A minibinder against a Rieske domain-containing protein from Flavobacteriaceae

Target sequence: MKHLWAIVLLALVLSCSSDTSNRNPYLQEVRFRFELNLNLPLYNNLQNIGNPVYVGNNGVGTRGAFVINTGSSFMAWEASCPNHVPNECSTMTIDGQNAVCSCEGYTYSLFTGQLLDRPDDGNRYHDLLFYRATQSGNVVIISN

Starting binder: QQQQQQNFFQDFYEYFRRRVSDEEDELDRFRLFKEYLEKQYKKQPGKSPKQRKQFAKFMKHFDKQFEEQERMYRRRRRRRQRQQ

In silico complex, binder last:
């Protein structure tokens, strides 16, 4: 009896190891560190609220990252659409303060990471994949 | 001060993702985001006038997006009711 309880508890713990589901099911976790120097023309728009930039350098996420100044912090998001495995149209594009997936037309807020105008079809949809962003002086460091 | 507010938002986004299920209704996720963010922000000590202004700008943008999502949600519900 007591050994049966231990086996059940162990099985429950192994089932909870599906914490790998804390990730987006379509996107692999990619370790990276990249520095955005805000003095460079490529990145200086980040000093203004709501002017996102795309970082497409090799090794930054799966398809790069979007970085935005929200006025309260910098935010970094994976540029591959979070609602399907990466394909030829998965790299999203900036539209104002949003990211748009051209595959399906999904639109995401770069302020909150949330999917806007979610399809009404009963399917499960994911918000943007979050990356770390910290500022040190004139540099924003994005990482995973 | 800028670093403090940036750290707050980074911590909040990690907190929110852990607390709110992907299975939640889309309007509920927007509503909970606002409720949780405002609750956690009120707990922050020593907010400067600049930080309060920056937070107000963020919330104004969020409220605009929430109103748009609410309007689109109601439009979709009306269409479903007609098709039944």
């Amino acid at each position: 009896m007591k050994h049966l309880w231990a086996i059940v508890l162990l099985a429950l713990v192994l089932s909870c190891s599906s914490d790998t589901s804390n990730r987006n099911p379509y996107l692999q976790e990619v370790r990276f560190r990249f520095e955005l120097n805000l003095n460079l023309p490529l990145y200086n728009n980040l000093q203004n609220i709501g002017n996102p930039v795309y970082v497409g350098n090799n090794g930054v996420g799966t398809r790069g990252a979007f970085v935005i100044n929200t006025g309260s912090s910098f935010m970094a998001w994976e540029a591959s659409c979070p609602n399907h495995v990466p394909n030829e149209c998965s790299t999203m594009t900036i539209d104002g303060q949003n990211a748009v997936c051209s595959c399906e037309g999904y639109t995401y807020s770069l302020f909150t990471g949330q999917l806007l105008d979610r399809p009404d079809d009963g399917n499960r949809y994911h918000d943007l994949l979050f990356y770390r962003a910290t500022q040190s002086g004139n540099v924003v460091i994005i990482s995973n | 001060q800028q670093q403090q507010q940036q750290n707050f938002f980074q911590d909040f986004y990690e907190y929110f993702r852990r607390r709110v299920s992907d299975e939640e209704d889309e309007l509920d996720r927007f509503r909970l985001f606002k409720e949780y963010l405002e609750k956690q922000y009120k707990k922050q000590p020593g907010k400067s006038p600049k930080q309060r202004k920056q937070f107000a700008k963020f919330m104004k943008h969020f409220d605009k997006q929430f109103e748009e999502q609410e309007r689109m949600y109601r439009r979709r519900r009306r269409r479903r009711q007609r098709q039944q």

All structures here are generated by a model, and the effects on binding are predicted from them rather than measured.

The edit F9A is predicted to be strongly deleterious. In the starting binder, F9 on helix 1 lies against the target's S72 and S73. Alanine keeps only a methyl group in place of the ring, and the model can no longer place the binder reliably, which suggests that the ring supplies important contact surface. The starting binder remains the parent sequence, the best design so far, on which each variant is built.

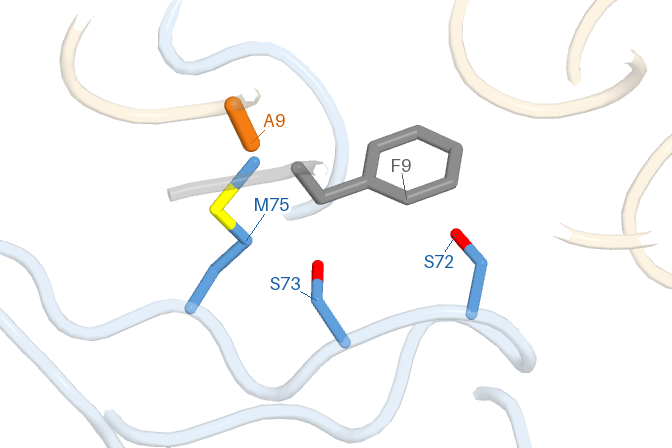
F9A beside target S72, S73 and M75, with the old side chain gray, the new one orange and target residues blue. The close-ups each come from a single predicted structure, whose polar contacts are dashed; only those that persist from model to model count as bonds in the text.

With E26Q and F58G together, the binder is less likely to bind, by the model, and its position becomes uncertain. E26 on helix 2 had hydrogen bonded to the backbone of target R118, while F58 on helix 3 rested on target T70 and F111. Glutamine removes a charge, and glycine removes a ring and tends to loosen a helix. Either could be responsible, and neither is kept.

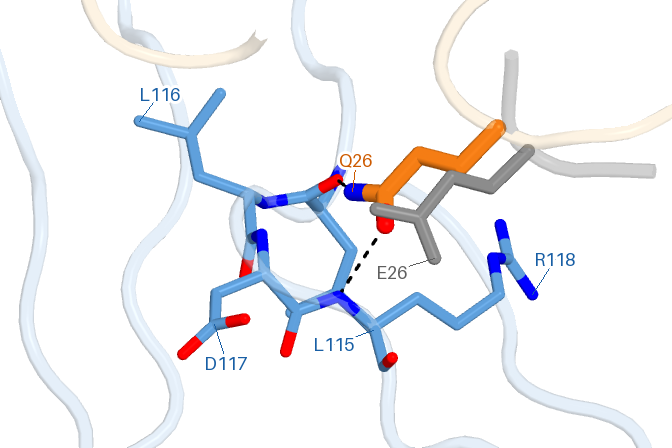
E26Q near target L116, D117 and R118.

For Q65E, on helix 3, the predicted effect is positive. The glutamine hydrogen bonded to target N98 and S109, whereas the glutamate bonds to S109 and T112. A carboxylate is a strong acceptor for serine and threonine hydroxyls, and probably suits this patch better than an amide of similar size. E65 enters the parent sequence.

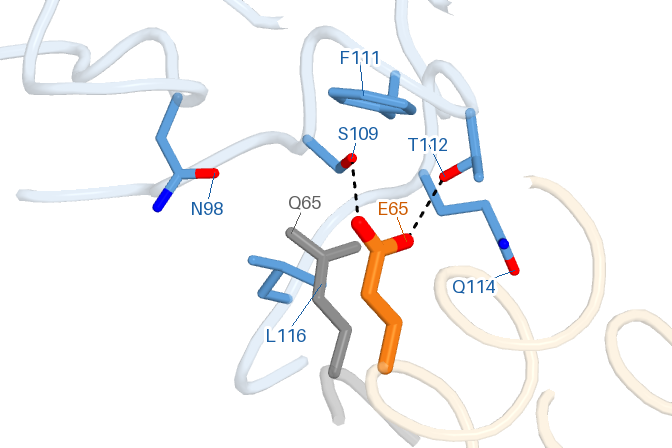
Q65E among target N98, S109 and T112.

Substituting D11G on helix 1 is predicted to be highly deleterious. In the parent sequence, D11 forms a salt bridge with target R132, and the variant has no dependable binding arrangement. Glycine both forfeits the charge pair and adds flexibility to the helix, so the two costs cannot be separated. D11 stays.

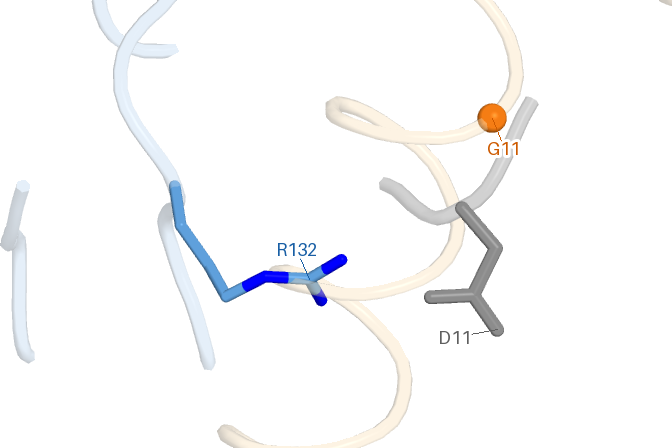
D11G and target R132, with the variant laid onto the parent's pose.

A variant carrying Q10V and R77K is far less likely to bind, by the model, and is discarded. Q10 on helix 1 hydrogen bonds to target S73 and the backbone of F74 and A133, and nestles against F130, R132 and A133. Valine's side chain cannot form hydrogen bonds, and the complex becomes poorly defined. R77 on helix 3 has no lasting target contact and lysine preserves its charge, so Q10V is the likelier cause, although it is not tested alone.

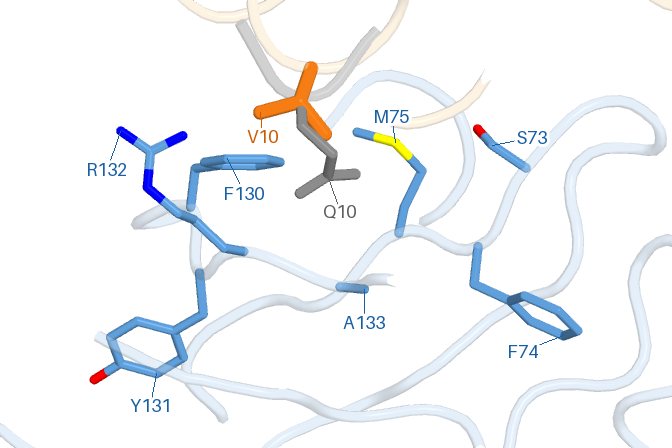
Q10V near target S73, F74, F130, R132 and A133.

Combining Y13M, F66L and Q69M has a large negative predicted effect, leaving the binder without a settled position. Y13 on helix 1 sits among target M75, W77, T112 and F130 and hydrogen bonds to the T112 backbone. On helix 3, Q69 touches target L116 and bonds to the D117 backbone, while F66 makes no consistent target contact. The methionines give up both residues' polar groups, but the blame cannot be apportioned. The parent sequence is unchanged.

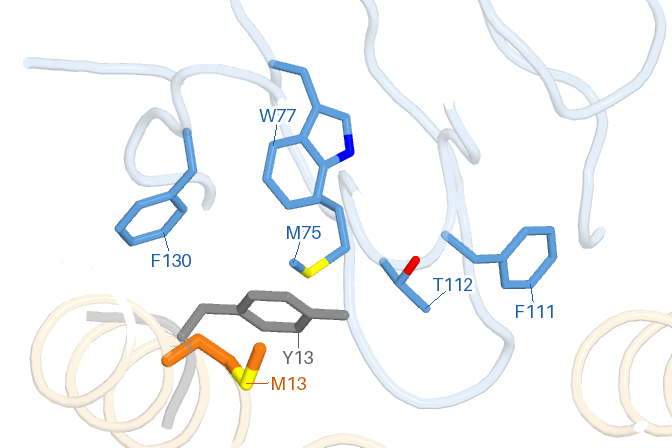
Y13M among target M75, W77, T112 and F130.

Y13Q, made alone, is predicted to be strongly deleterious and is not adopted. Glutamine can still hydrogen bond, but it lacks the broad aromatic face that tyrosine presents to target M75, W77 and F130, and no clear complex emerges. Polarity alone therefore seems insufficient in this largely hydrophobic site.

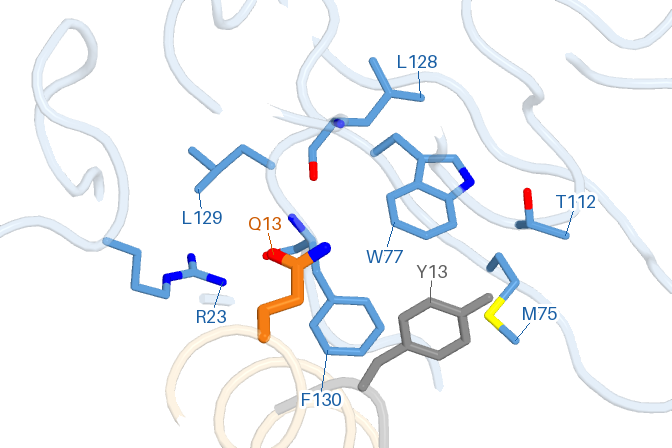
Y13Q near target M75, W77, T112 and F130, laid onto the parent's pose.

Y13W, E14A and D22V together make the binder much less likely to bind, by the model, with no reliable placement. Tryptophan is aromatic but bulkier than tyrosine and has no hydroxyl. Alanine strips away most of the side chain with which E14 meets target F130, and D22, in the loop after helix 1, had only grazed target R124. The site may need tyrosine's particular shape, though the companion edits leave that open. All three are dropped.

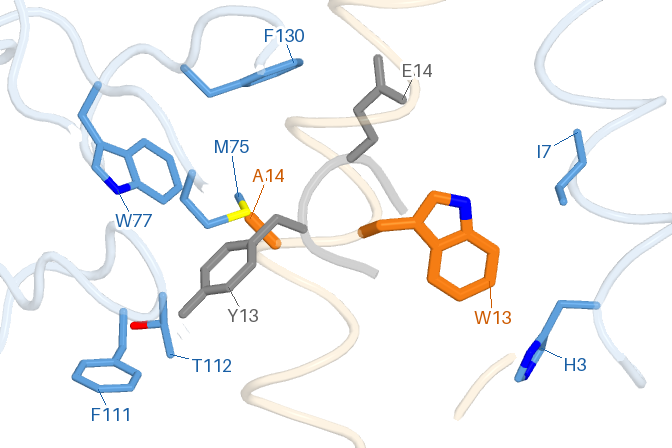
Y13W and E14A near target M75, W77, T112 and F130.

The predicted effect of F9V is strongly negative. In the current parent sequence, F9 covers target M75 as well as S72 and S73, and with valine the binding arrangement is again unresolved. Taken with the alanine result, this suggests that a small hydrophobic group cannot stand in for the reach and flat surface of the ring. F9 is retained.

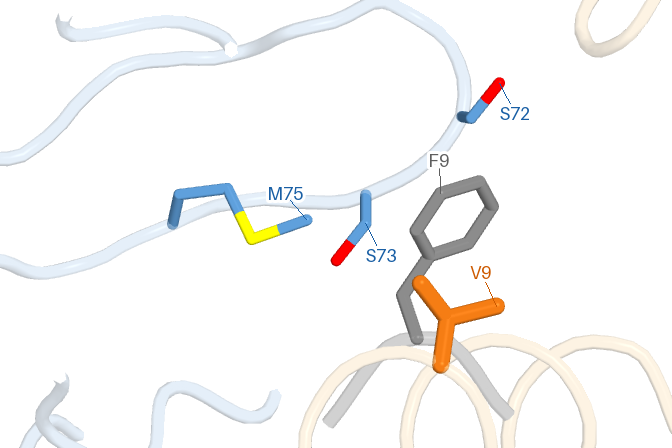
F9V beside target S72, S73 and M75, laid onto the parent's pose.

F58S is predicted to be severely deleterious, so phenylalanine stays. A small, polar serine cannot reproduce the ring's contact with target T70 and F111, and the model fails to settle on a complex. This single edit shows that position 58 matters in its own right. The contacts do not explain why the earlier variant with glycine here suffered less.

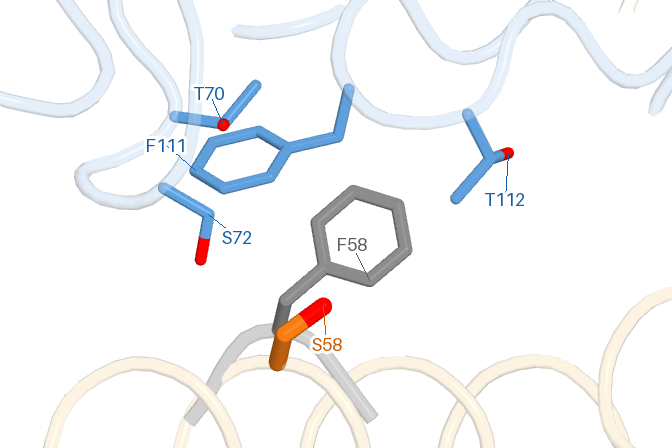
F58S near target T70, F111 and T112, laid onto the parent's pose.

For Q3M, R29L and R77Q in combination, the predicted effect is large and negative, and the binder's location is uncertain. Q3 only brushes target T134 and Q135, and R77 has no regular partner on the target. R29 on helix 2 forms a salt bridge with target D127, despite lying near the like charge of target R118. Losing that bridge is a plausible cause, though unproven. None of these edits is carried forward.

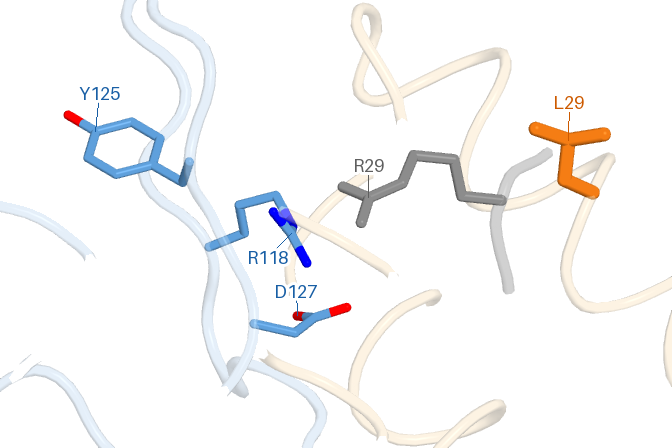
R29L near target R118, Y125 and D127, laid onto the parent's pose.

The pair R17M and E23D leaves the binder far less likely to bind, by the model, and is rejected. R17 on helix 1 donates a hydrogen bond to the backbone of target R23, while the binder's loop residue E23 has only a glancing contact with target R124. The variant gives no trustworthy complex to inspect, but methionine's inability to donate a hydrogen bond seems a larger change than shortening an acidic side chain.

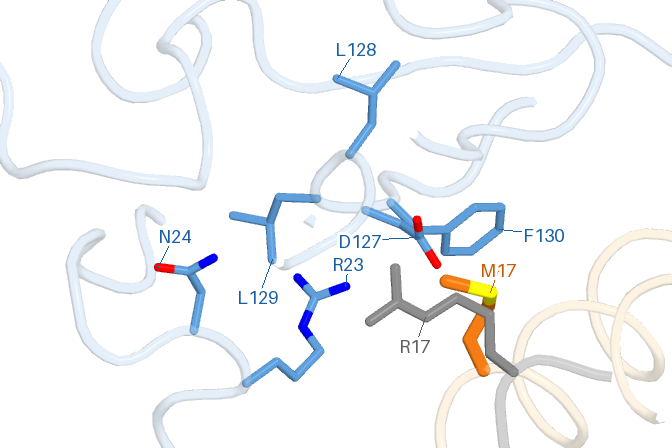
R17M near target R23, D127, L128 and F130.

H61N, on helix 3, is predicted to be neutral. Asparagine leans on target F111 as histidine did, so this contact apparently does not require a ring. Elsewhere, the binder's Y13 shifts its hydrogen bond from the backbone of target T112 to that of F111, and the binder's E65 loses its bond to T112. With no net gain, the parent sequence keeps H61.

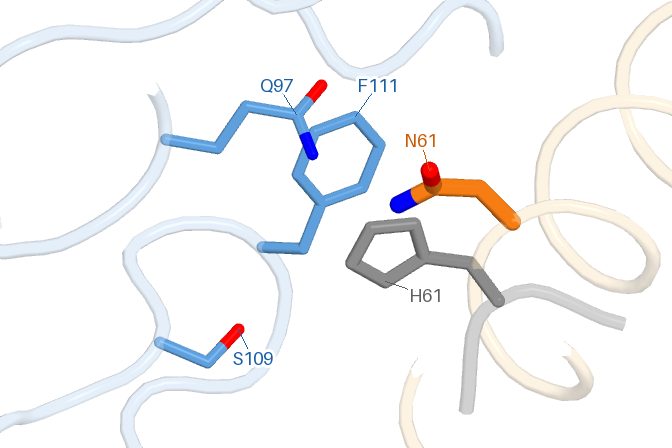
H61N beside target Q97, S109 and F111.

The helix 2 edit F30H is predicted to be beneficial. Phenylalanine merely lay against target Q114, while histidine keeps that contact and adds a hydrogen bond to it. A polar ring appears to be the better match for an amide neighbor. The binder's E65 also gains contact with target T112 and a bond to Q114, although its Q5 and Q69 lose bonds to the target backbone at S72 and D117. H30 joins the parent sequence.

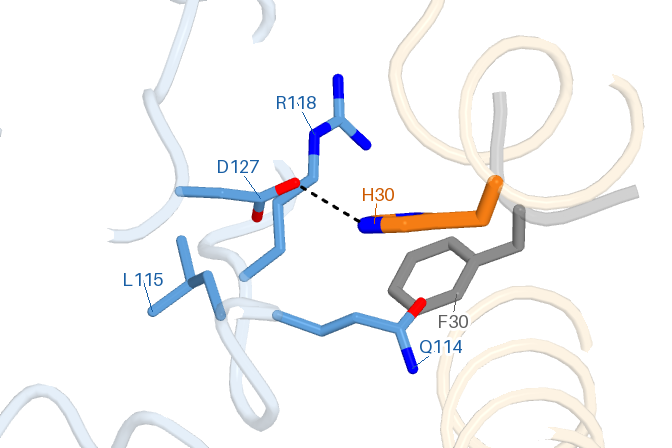
F30H near target Q114, R118 and D127.

With R80Y, near the end of helix 3, the binder is more likely to bind, by the model. The arginine formed a salt bridge with target D120, and the tyrosine has no persistent target contact. The binder's R29 gains a hydrogen bond to the backbone of target Y125, but the local contacts do not explain the improvement. That salt bridge is evidently dispensable in the model, and Y80 is carried forward.

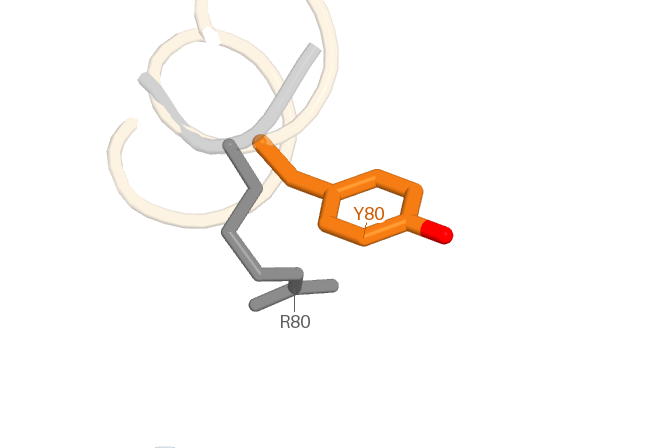
R80Y, with the old binder laid onto the new pose and no target residue close enough to draw.

Q10N, Y13M and F33V together are predicted to be strongly deleterious, and no well-defined complex forms in the model. Asparagine shortens the amide side chain that reaches target S73, F74 and A133. Methionine removes the ring from the site lined by target M75, W77 and F130, and F33 on helix 2 has no stable target contact to lose. Earlier results make Y13M the main suspect, without isolating it. The variant is set aside.

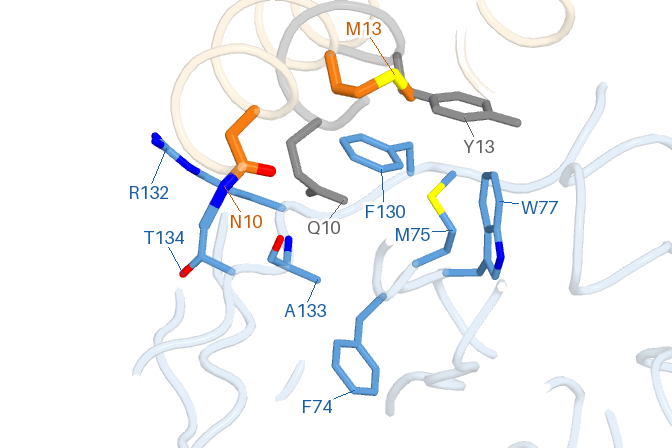
Q10N and Y13M near target M75, W77, F130, R132 and A133.

The combination of Q10N, R17Q and M72L has a positive predicted effect. N10 keeps contact with target R132 and the hydrogen bond to the A133 backbone, but loses the bonds to S73 and F74. In the parent sequence, R17 had come to bond to the target's T112 backbone and pair with D127. Q17 instead lies against target R23 and F130, hydrogen bonding to R23 and the backbone of L128 and F130. An amide can both donate and accept, which may suit this site and distinguish it from methionine. On helix 3, L72 loses the contact M72 made with target D117.

Elsewhere, the binder's Q2 and Q5 gain bonds to the target's S72 backbone and its Q6 meets A133, while its Q54 and F58 lose contacts with target S72 and T70. No single edit can be credited, but Q10N is clearly tolerated in this setting. All three enter the parent sequence.

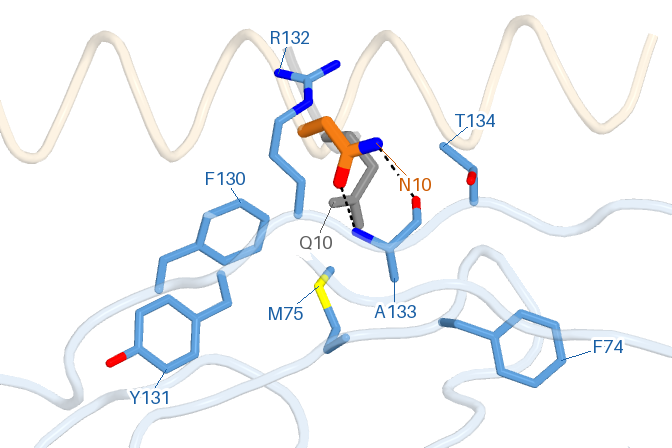
Q10N near target F74, F130, R132 and A133.

Making Q1M and Q44M is predicted to be beneficial, and both are kept. Neither glutamine, one at the N terminus and one in a loop, held a steady target contact. M1 just skims target Q135, and M44 finds no regular partner. The binder's L72 now meets target D117, while its Q2 loses the bond to target S72 and its E65 loses some contact with T112 and the bond to Q114. These shifts offer no clear explanation for the gain.

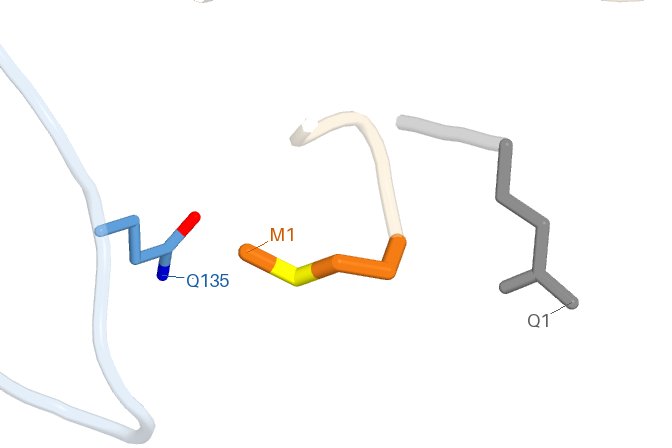
Q1M beside target Q135, with the old binder laid onto the new pose.

This variant is the best design overall, with a confidently modelled interface and far better predicted binding than the starting binder. It carries Q1M, Q10N, R17Q, F30H, Q44M, Q65E, M72L and R80Y.

Final binder: MQQQQQNFFNDFYEYFQRRVSDEEDELDRHRLFKEYLEKQYKKMPGKSPKQRKQFAKFMKHFDKEFEEQERLYRRRRRRYQRQQ

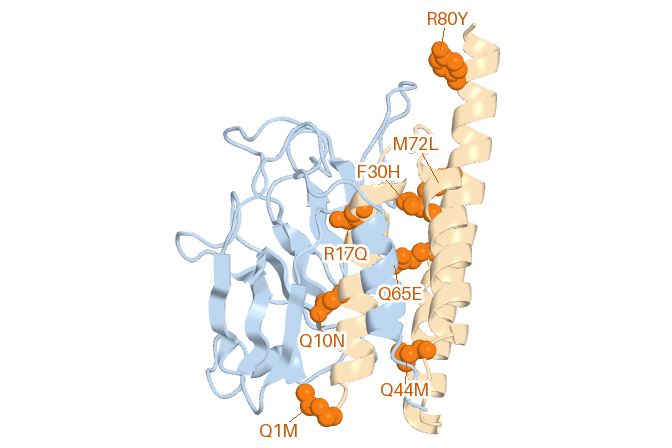
The final complex, with the target pale blue, the binder pale orange and side chains that differ from the start as orange spheres.

For this target, the predictions favor aromatic side chains at three binder positions: F9 over target S72, S73 and M75, Y13 among M75, W77, T112 and F130, and F58 against T70 and its neighbors. Around them, they favor an acidic residue at 11 facing target R132, glutamate at 65 for the S109 and T112 hydroxyls, and histidine at 30 beside Q114 and D127. With less certainty, because the edits came in groups, they favor amides at 10 and 17 to engage the target backbone and arginine at 29 to pair with D127. Position 61 accepts asparagine, and position 80 needs no salt bridge. The changes to avoid, by the model, are small side chains at 9 or 58, replacement of Y13, glycine at 11 and, more tentatively, nonpolar residues at 10, 17 or 29.